The target is the proteolytic subunit of the ATP-dependent Clp protease from Plantago, a member of a family of enzymes that break down proteins.

Target sequence: MPVGVPQLSFQIPGTTEDEDDKKNRLSHQRFLFVGDDIDPESANHAVGLITIYGIENKEEIIHCYINSNGGSAIGGLAIFASVTTGIAPVHTICVGTAISMASFILSGGVSTKRLAFPHARVMIHQPVSSYLDGDLGISALDLKQILSIRASVIYGYHATTKQPPWIIAIDLERDVFMTPEEAVAYGIVDVVGFKIEI

The binder is a nanobody, with this starting sequence: QVQLQESGGGVVGPGGSLRLACAFSGRPSRNLYIAWFRQTPGEERDFVAAILVSDGATSYGDFVEGRFTITRDNAKNTVNLQMNFLKPEDTADYYCAAVQTNPGDRRKDYWGQGTQVTVSS

Computed backbone of the complex, before any changes:
Amino acid sequence: MPVGVPQLSFQIPGTTEDEDDKKNRLSHQRFLFVGDDIDPESANHAVGLITIYGIENKEEIIHCYINSNGGSAIGGLAIFASVTTGIAPVHTICVGTAISMASFILSGGVSTKRLAFPHARVMIHQPVSSYLDGDLGISALDLKQILSIRASVIYGYHATTKQPPWIIAIDLERDVFMTPEEAVAYGIVDVVGFKIEI
Amino acid sequence: QVQLQESGGGVVGPGGSLRLACAFSGRPSRNLYIAWFRQTPGEERDFVAAILVSDGATSYGDFVEGRFTITRDNAKNTVNLQMNFLKPEDTADYYCAAVQTNPGDRRKDYWGQGTQVTVSS
């Protein structure tokens, strides 16, 4: 069962006026989890949170924790777009696994603010067509859409990792986990560690 | 370090076929990519095709449209580019490149000397 993304208010029970300083008023609530399978509901929720947090304060970092095997390609692209082009900067943090679209989202965090925990594992993998259309047969139109989505993922990784598109195209067909250090060398993350930068 | 030697270029009529070979030597890592690029004078190099030597995964440039096939021969340390249905637009210098990626190390690129392919109309 997927765990729901926590929805947090800026009001913490029991807080007092002494907790009104800027750090306490931010309430440390500017975070979301991308966990389990990415589907339309979880993607819409993540995009909504990133948008709301950005409207509330466009200069403060949003913390996006990732532990996911991927899922919907369209859902993942939507989250990636919100992370990369949204109102506020997003710190992406892989806490467990980041496979396929989850790895893609991980790479989209603000440069220097993409983190993998030392035990994390990262894999780039091509989008799965079953998450696009279920068990539909491939028509000529459906094929064009699948190829367009694949191209978006390839050029998205090119922009975030600086790897040539032809290397990314090959690597998307491999099922090899990267250690956090390998993910840094590939350009998916910037830092290995536990520290969440404030 | 990896050394590359291209061969198989030449002249062919439209619709014809050529097979390019790239022999590689040295101590390749598990993440050795062999790629073909082509270049006409005064233009940037265009990506043609690539293969990951360890498992044979491939990628092709858009203009290839199924006409070219890249394969590996691990016994001979050779990567081959079979080019079919050649057009005059395919006339170029073809270069073999090797790219190594190792964990924790910077990506390293190696280039061959090139081989000329001419498709005369």

The site is a largely helical patch near the target's C-terminus. It offers the hydrophobic side chains of W166, I167 and I170, with charged D171, E173 and R174 close by and Q163, E182 and A185 toward the edges. At the start, the binder surrounds W166 with Y33, A35, F37, F47, A50 and V99, while its CDR2 loop meets I170 and R174.

Residues are numbered sequentially along each chain, not by an antibody scheme. All structures and effects on binding come from a computer model's assessment of the interface, and none has been measured. Each step is compared with the reference, the best design up to that point.

## Step 1: T58S and R107K

Do T58S and R107K together strengthen the binder's hold on the target? No, predicted binding gets weaker.

In the reference, T58 in CDR2 only grazes the target's I170, and R107 in CDR3 rests against P164. Serine gives up a methyl group, and lysine keeps the positive charge but lacks arginine's broad, flat tip. The variant cannot be placed reliably on the target, so its contacts are unknown, and either mutation could be responsible. Both are dropped.

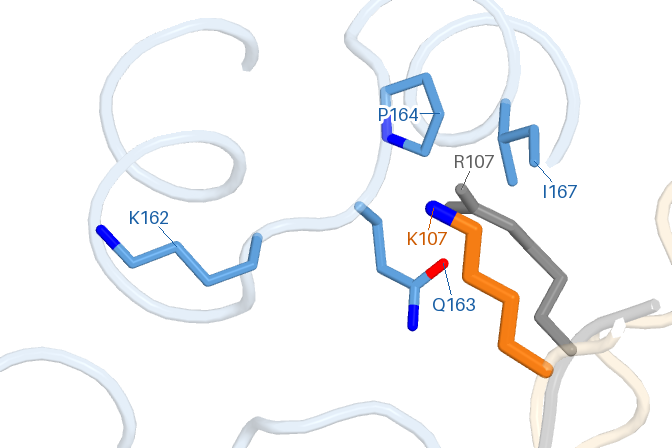
R107K beside the target's K162, Q163, P164 and I167, with the old side chain in gray, the new one in orange and target residues in blue. Only one of the repeated predictions is pictured each time, with dashes for its possible hydrogen bonds; a bond that most other predictions lack is treated as absent in the text.

## Step 2: S59I

Is S59I an improvement or a regression? The model predicts a regression.

The small S59 in CDR2 lies against the target's I170. Isoleucine might seem a natural partner for another isoleucine, yet the model finds no dependable way to seat this variant. There may be too little room for a larger, branched side chain. S59 stays.

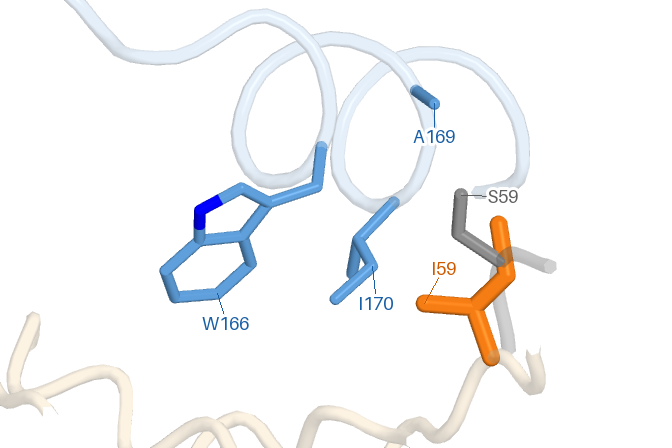
S59I with the target's W166, A169 and I170.

## Step 3: Y33I

What does Y33I do to binding? It brings a large predicted reduction.

Y33 in CDR1 touches the target's W166, I167, I170 and D171, and forms a hydrogen bond with D171. Isoleucine is hydrophobic, but has neither the ring's reach nor a polar group, and the modelled complex becomes uncertain. Lost packing, the lost bond or both could explain this. Tyrosine is retained.

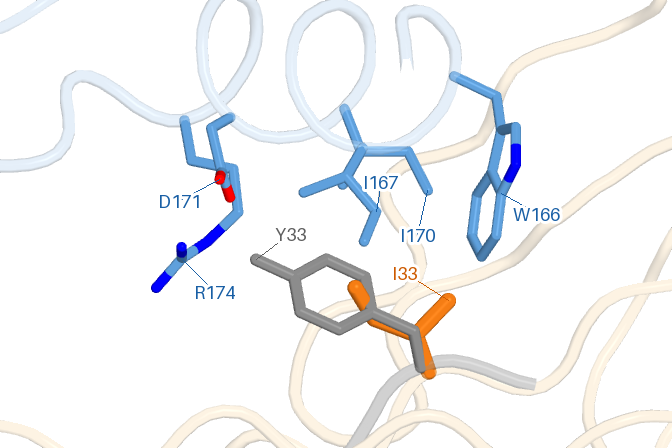
Y33I among the target's W166, I167, I170, D171 and R174.

## Step 4: Y33F

Is the Y33F variant likely to gain or lose affinity? It is predicted to lose a great deal.

Phenylalanine preserves the ring that lies against the target's hydrophobic patch and removes only the hydroxyl. Even so, no trustworthy binding arrangement emerges. This suggests that the hydrogen bond to D171 is central, and that a ring alone is insufficient. The reference is unchanged.

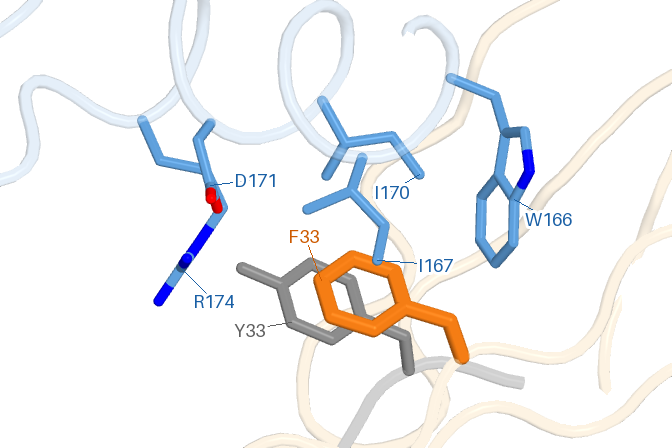
Y33F with the target's W166, I167, I170, D171 and R174.

## Step 5: V99I

Does V99I tighten the binder's grip? No, the computed grip loosens.

V99 in CDR3 sits against the target's W166 and I167. Isoleucine has the same chemistry with one more carbon, but leaves the model unsure where the binder belongs. The likely inference is a snug fit with little space to spare, and valine is kept.

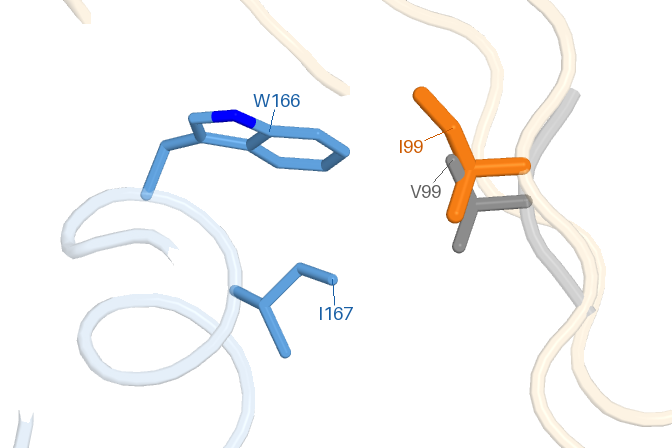
V99I next to the target's W166 and I167.

## Step 6: Y33F, T58V and R107N

Do Y33F, T58V and R107N make for a better binder or a worse one? A far worse one, by prediction.

The hydroxyl at 33 is gone again, valine makes the glancing position near the target's I170 nonpolar, and asparagine shortens and neutralizes the side chain that met P164. The variant has no reliable placement. Y33F alone already causes a large drop, so we learn little about the other two. None is kept.

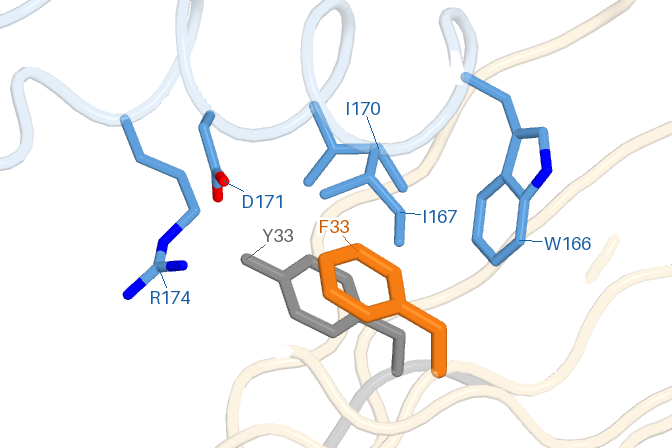
Y33F, one of this step's mutations, facing the target's W166, I167, I170, D171 and R174.

## Step 7: R30S

What is the binding outcome of R30S? No meaningful shift is predicted.

Neither arginine nor serine at this CDR1 position makes lasting contact with the target, which probably explains why length and charge matter so little. Elsewhere, the binder's Y33 loses its packing contact with D171, without evident cost. With nothing gained, R30 remains.

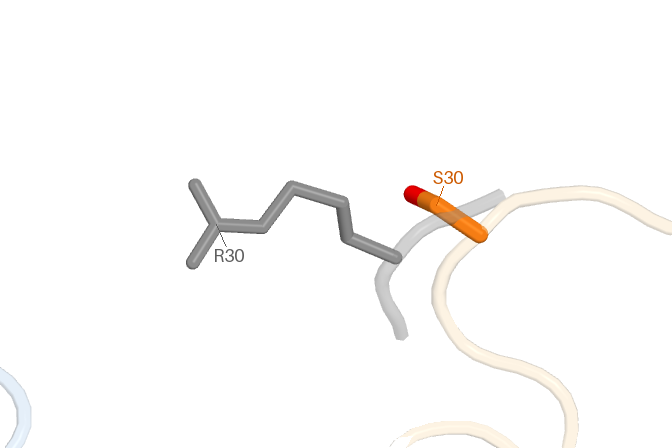
R30S, with no target residue near enough to be drawn.

## Step 8: A57I

Should we expect A57I to raise or lower affinity? The model expects it to rise.

A57 in CDR2 scarcely reaches the target's I170, whereas isoleucine settles against both I170 and E173. It plausibly fills vacant space, covering hydrophobic surface and the carbon portion of the glutamate. The binder's N31 also gains a hydrogen bond to R174, which may contribute. The substitution that fares badly at 59 thus suits a spot just two residues away, and this variant becomes the reference.

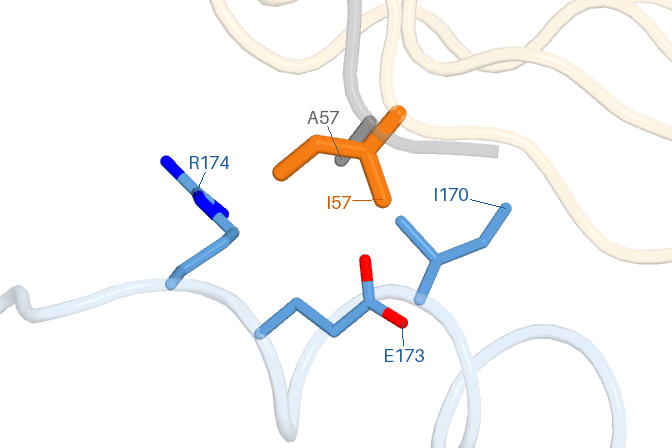
A57I alongside the target's I170, E173 and R174.

## Step 9: I51T and I57G

Do I51T and I57G help the binder hold on? No, modelled binding weakens.

Both lie in CDR2. Position 51 brushes the target's I170 whether it is isoleucine or threonine. Glycine at 57 gives up the packing against I170 and E173, leaving only a faint touch on I170. The bond from the binder's N31 to R174 disappears too, although S59 gains contact with W166. Undoing the previous step's gains is a plausible cause, but I51T may share the blame. Both isoleucines stay.

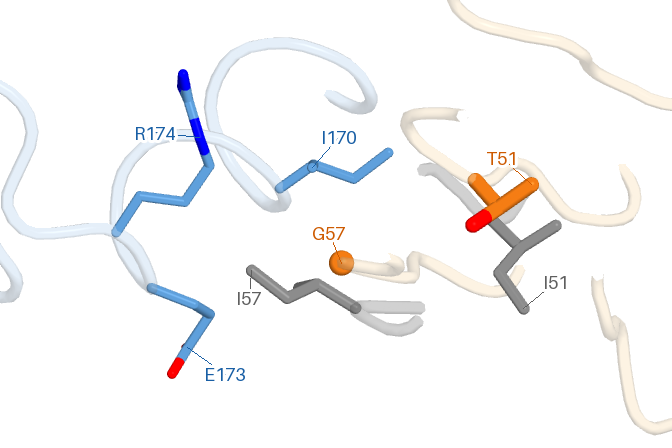
I57G and I51T near the target's I170, E173 and R174.

## Step 10: Y33D and R107G

Is the variant with Y33D and R107G an advance or a setback? It is a large predicted setback.

Aspartate removes the ring from the target's W166, I167 and I170, and puts a negative charge where tyrosine bonded to the negative D171. Glycine removes the side chain that met P164. The model cannot settle on a complex, and although charge repulsion is a reasonable suspect, the two effects cannot be separated. Neither mutation is adopted.

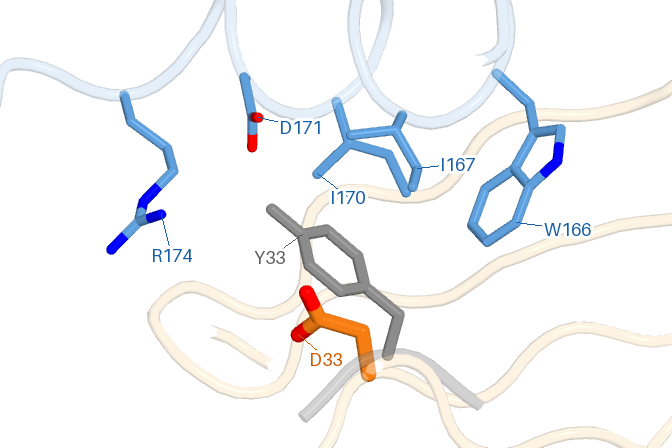
Y33D, with the variant laid onto the earlier design's pose, beside the target's W166, I167, I170, D171 and R174.

## Step 11: D105E

How does binding respond to D105E? In the prediction, it hardly moves.

This CDR3 residue just skims the target's A185, before and after. Glutamate extends the same charge by one carbon and finds no new partner. The reference keeps D105.

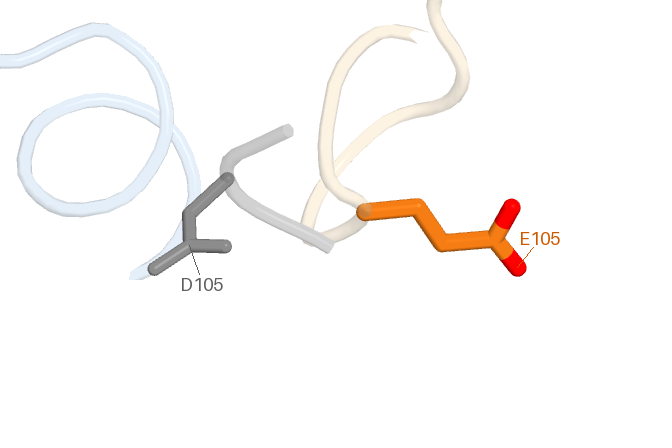
D105E, with the old binder laid onto the new pose and no target residue close enough to show.

## Step 12: D55E, D105E and R106K

Are D55E, D105E and R106K together likely to gain or lose affinity? A gain is predicted.

In CDR2, E55 keeps the salt bridge that D55 made with the target's R174. In CDR3, E105 still only skims A185, and position 106 has no persistent contact as arginine or lysine. The longer glutamate might meet R174 at a better angle, but the contacts show no difference. D105E is neutral alone, which points toward the other two or the combination. All three enter the reference.

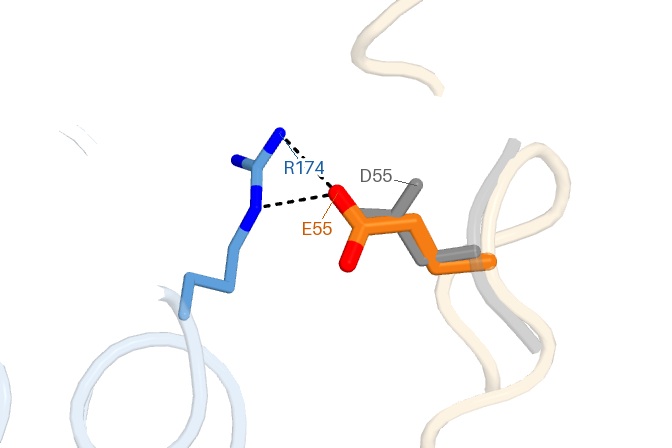
D55E and the target's R174.

## Step 13: Y33W, T58N and P103L

Do Y33W, T58N and P103L strengthen the interaction? No, it is predicted to be much weaker.

In the current reference, Y33 hydrogen-bonds to the target's D171 and R174 while lying against W166, I167 and I170. Tryptophan can donate a hydrogen bond, but from a bulkier ring with different geometry. T58N alters a marginal contact with I170, and P103L removes a rigid CDR3 proline that lightly touches E182. No credible pose results. A misfit at 33 would agree with the earlier steps, though it is not isolated here. All three are discarded.

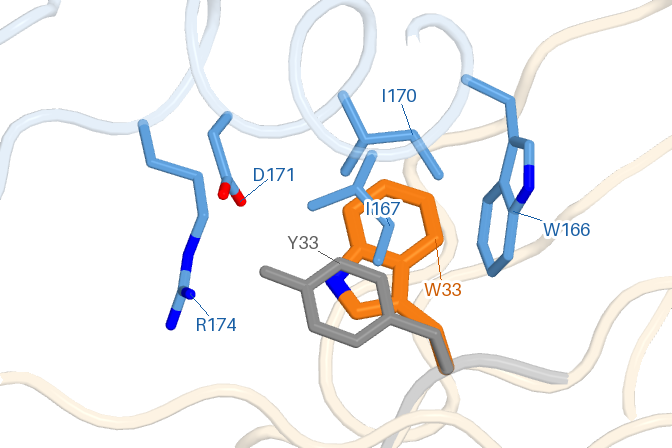
Y33W, with the variant overlaid on the earlier design's pose, among the target's W166, I167, I170, D171 and R174.

## Step 14: P28T and T101S

Are P28T and T101S an improvement or a regression? They are a computed improvement.

Neither position 28 in CDR1 nor 101 in CDR3 contacts the target consistently, before or after, so the contacts do not explain the gain. Replacing a proline and removing a methyl group could alter how the loops sit, but that is conjecture. The pair is carried forward.

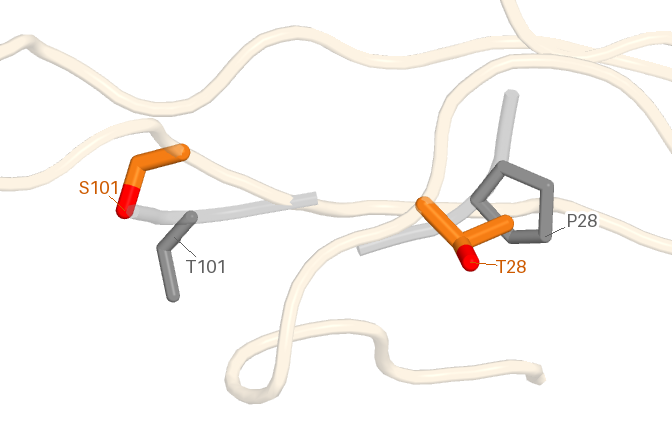
P28T and T101S, with no target residue within drawing range.

## Step 15: Y33K, L52F and R107G

What happens to binding with Y33K, L52F and R107G? The predicted reduction is large.

Lysine could in principle pair with the target's D171, but lacks tyrosine's flat surface for W166, I167 and I170. Phenylalanine adds bulk where L52 in CDR2 fits against I170 and R174. Glycine removes the side chain of R107, which by now hydrogen-bonds to Q163 and leans on I167. With all three contact points disturbed, the binder's position becomes uncertain and no single cause can be assigned. The reference stands.

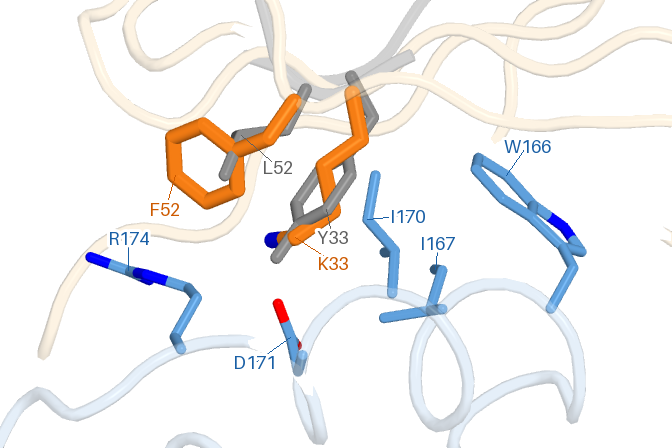
Y33K and L52F with the target's W166, I167, I170, D171 and R174.

## What the target asks of a binder

The best design comes from step 14 and carries P28T, D55E, A57I, T101S, D105E and R106K. Its interface is modelled with confidence, and its predicted binding is far better than that of the start.

Final sequence: QVQLQESGGGVVGPGGSLRLACAFSGRTSRNLYIAWFRQTPGEERDFVAAILVSEGITSYGDFVEGRFTITRDNAKNTVNLQMNFLKPEDTADYYCAAVQSNPGEKRKDYWGQGTQVTVSS

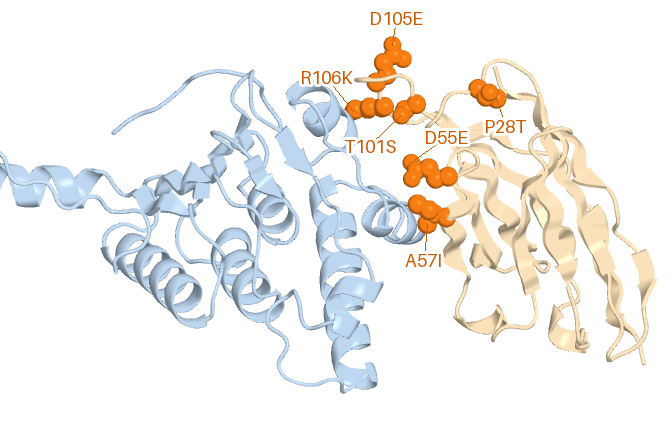
The whole final complex, with the target in pale blue, the binder in pale orange and side chains that differ from the start as orange spheres.

The predictions favor a binder that encloses the target's W166, here using Y33, A35, F37, F47, A50 and V99. Tyrosine at 33 is the clearest requirement, apparently because it combines a ring for the hydrophobic patch with a hydroxyl for D171. Every variant that replaces it fares far worse.

Around the target's I170, they favor isoleucine at binder position 57, next to L52 and a small serine at 59. The target's R174 is met by an acidic side chain at 55 and a hydrogen bond from N31. Arginine at 107, which reaches Q163 and I167, seems worth keeping, although it is never changed alone.

The predictions argue against removing the hydroxyl at 33, enlarging S59 or V99 to isoleucine, and probably stripping away the side chain at 57. Added hydrophobic bulk appears to pay where a contact is loose, and to cost where the surfaces already meet.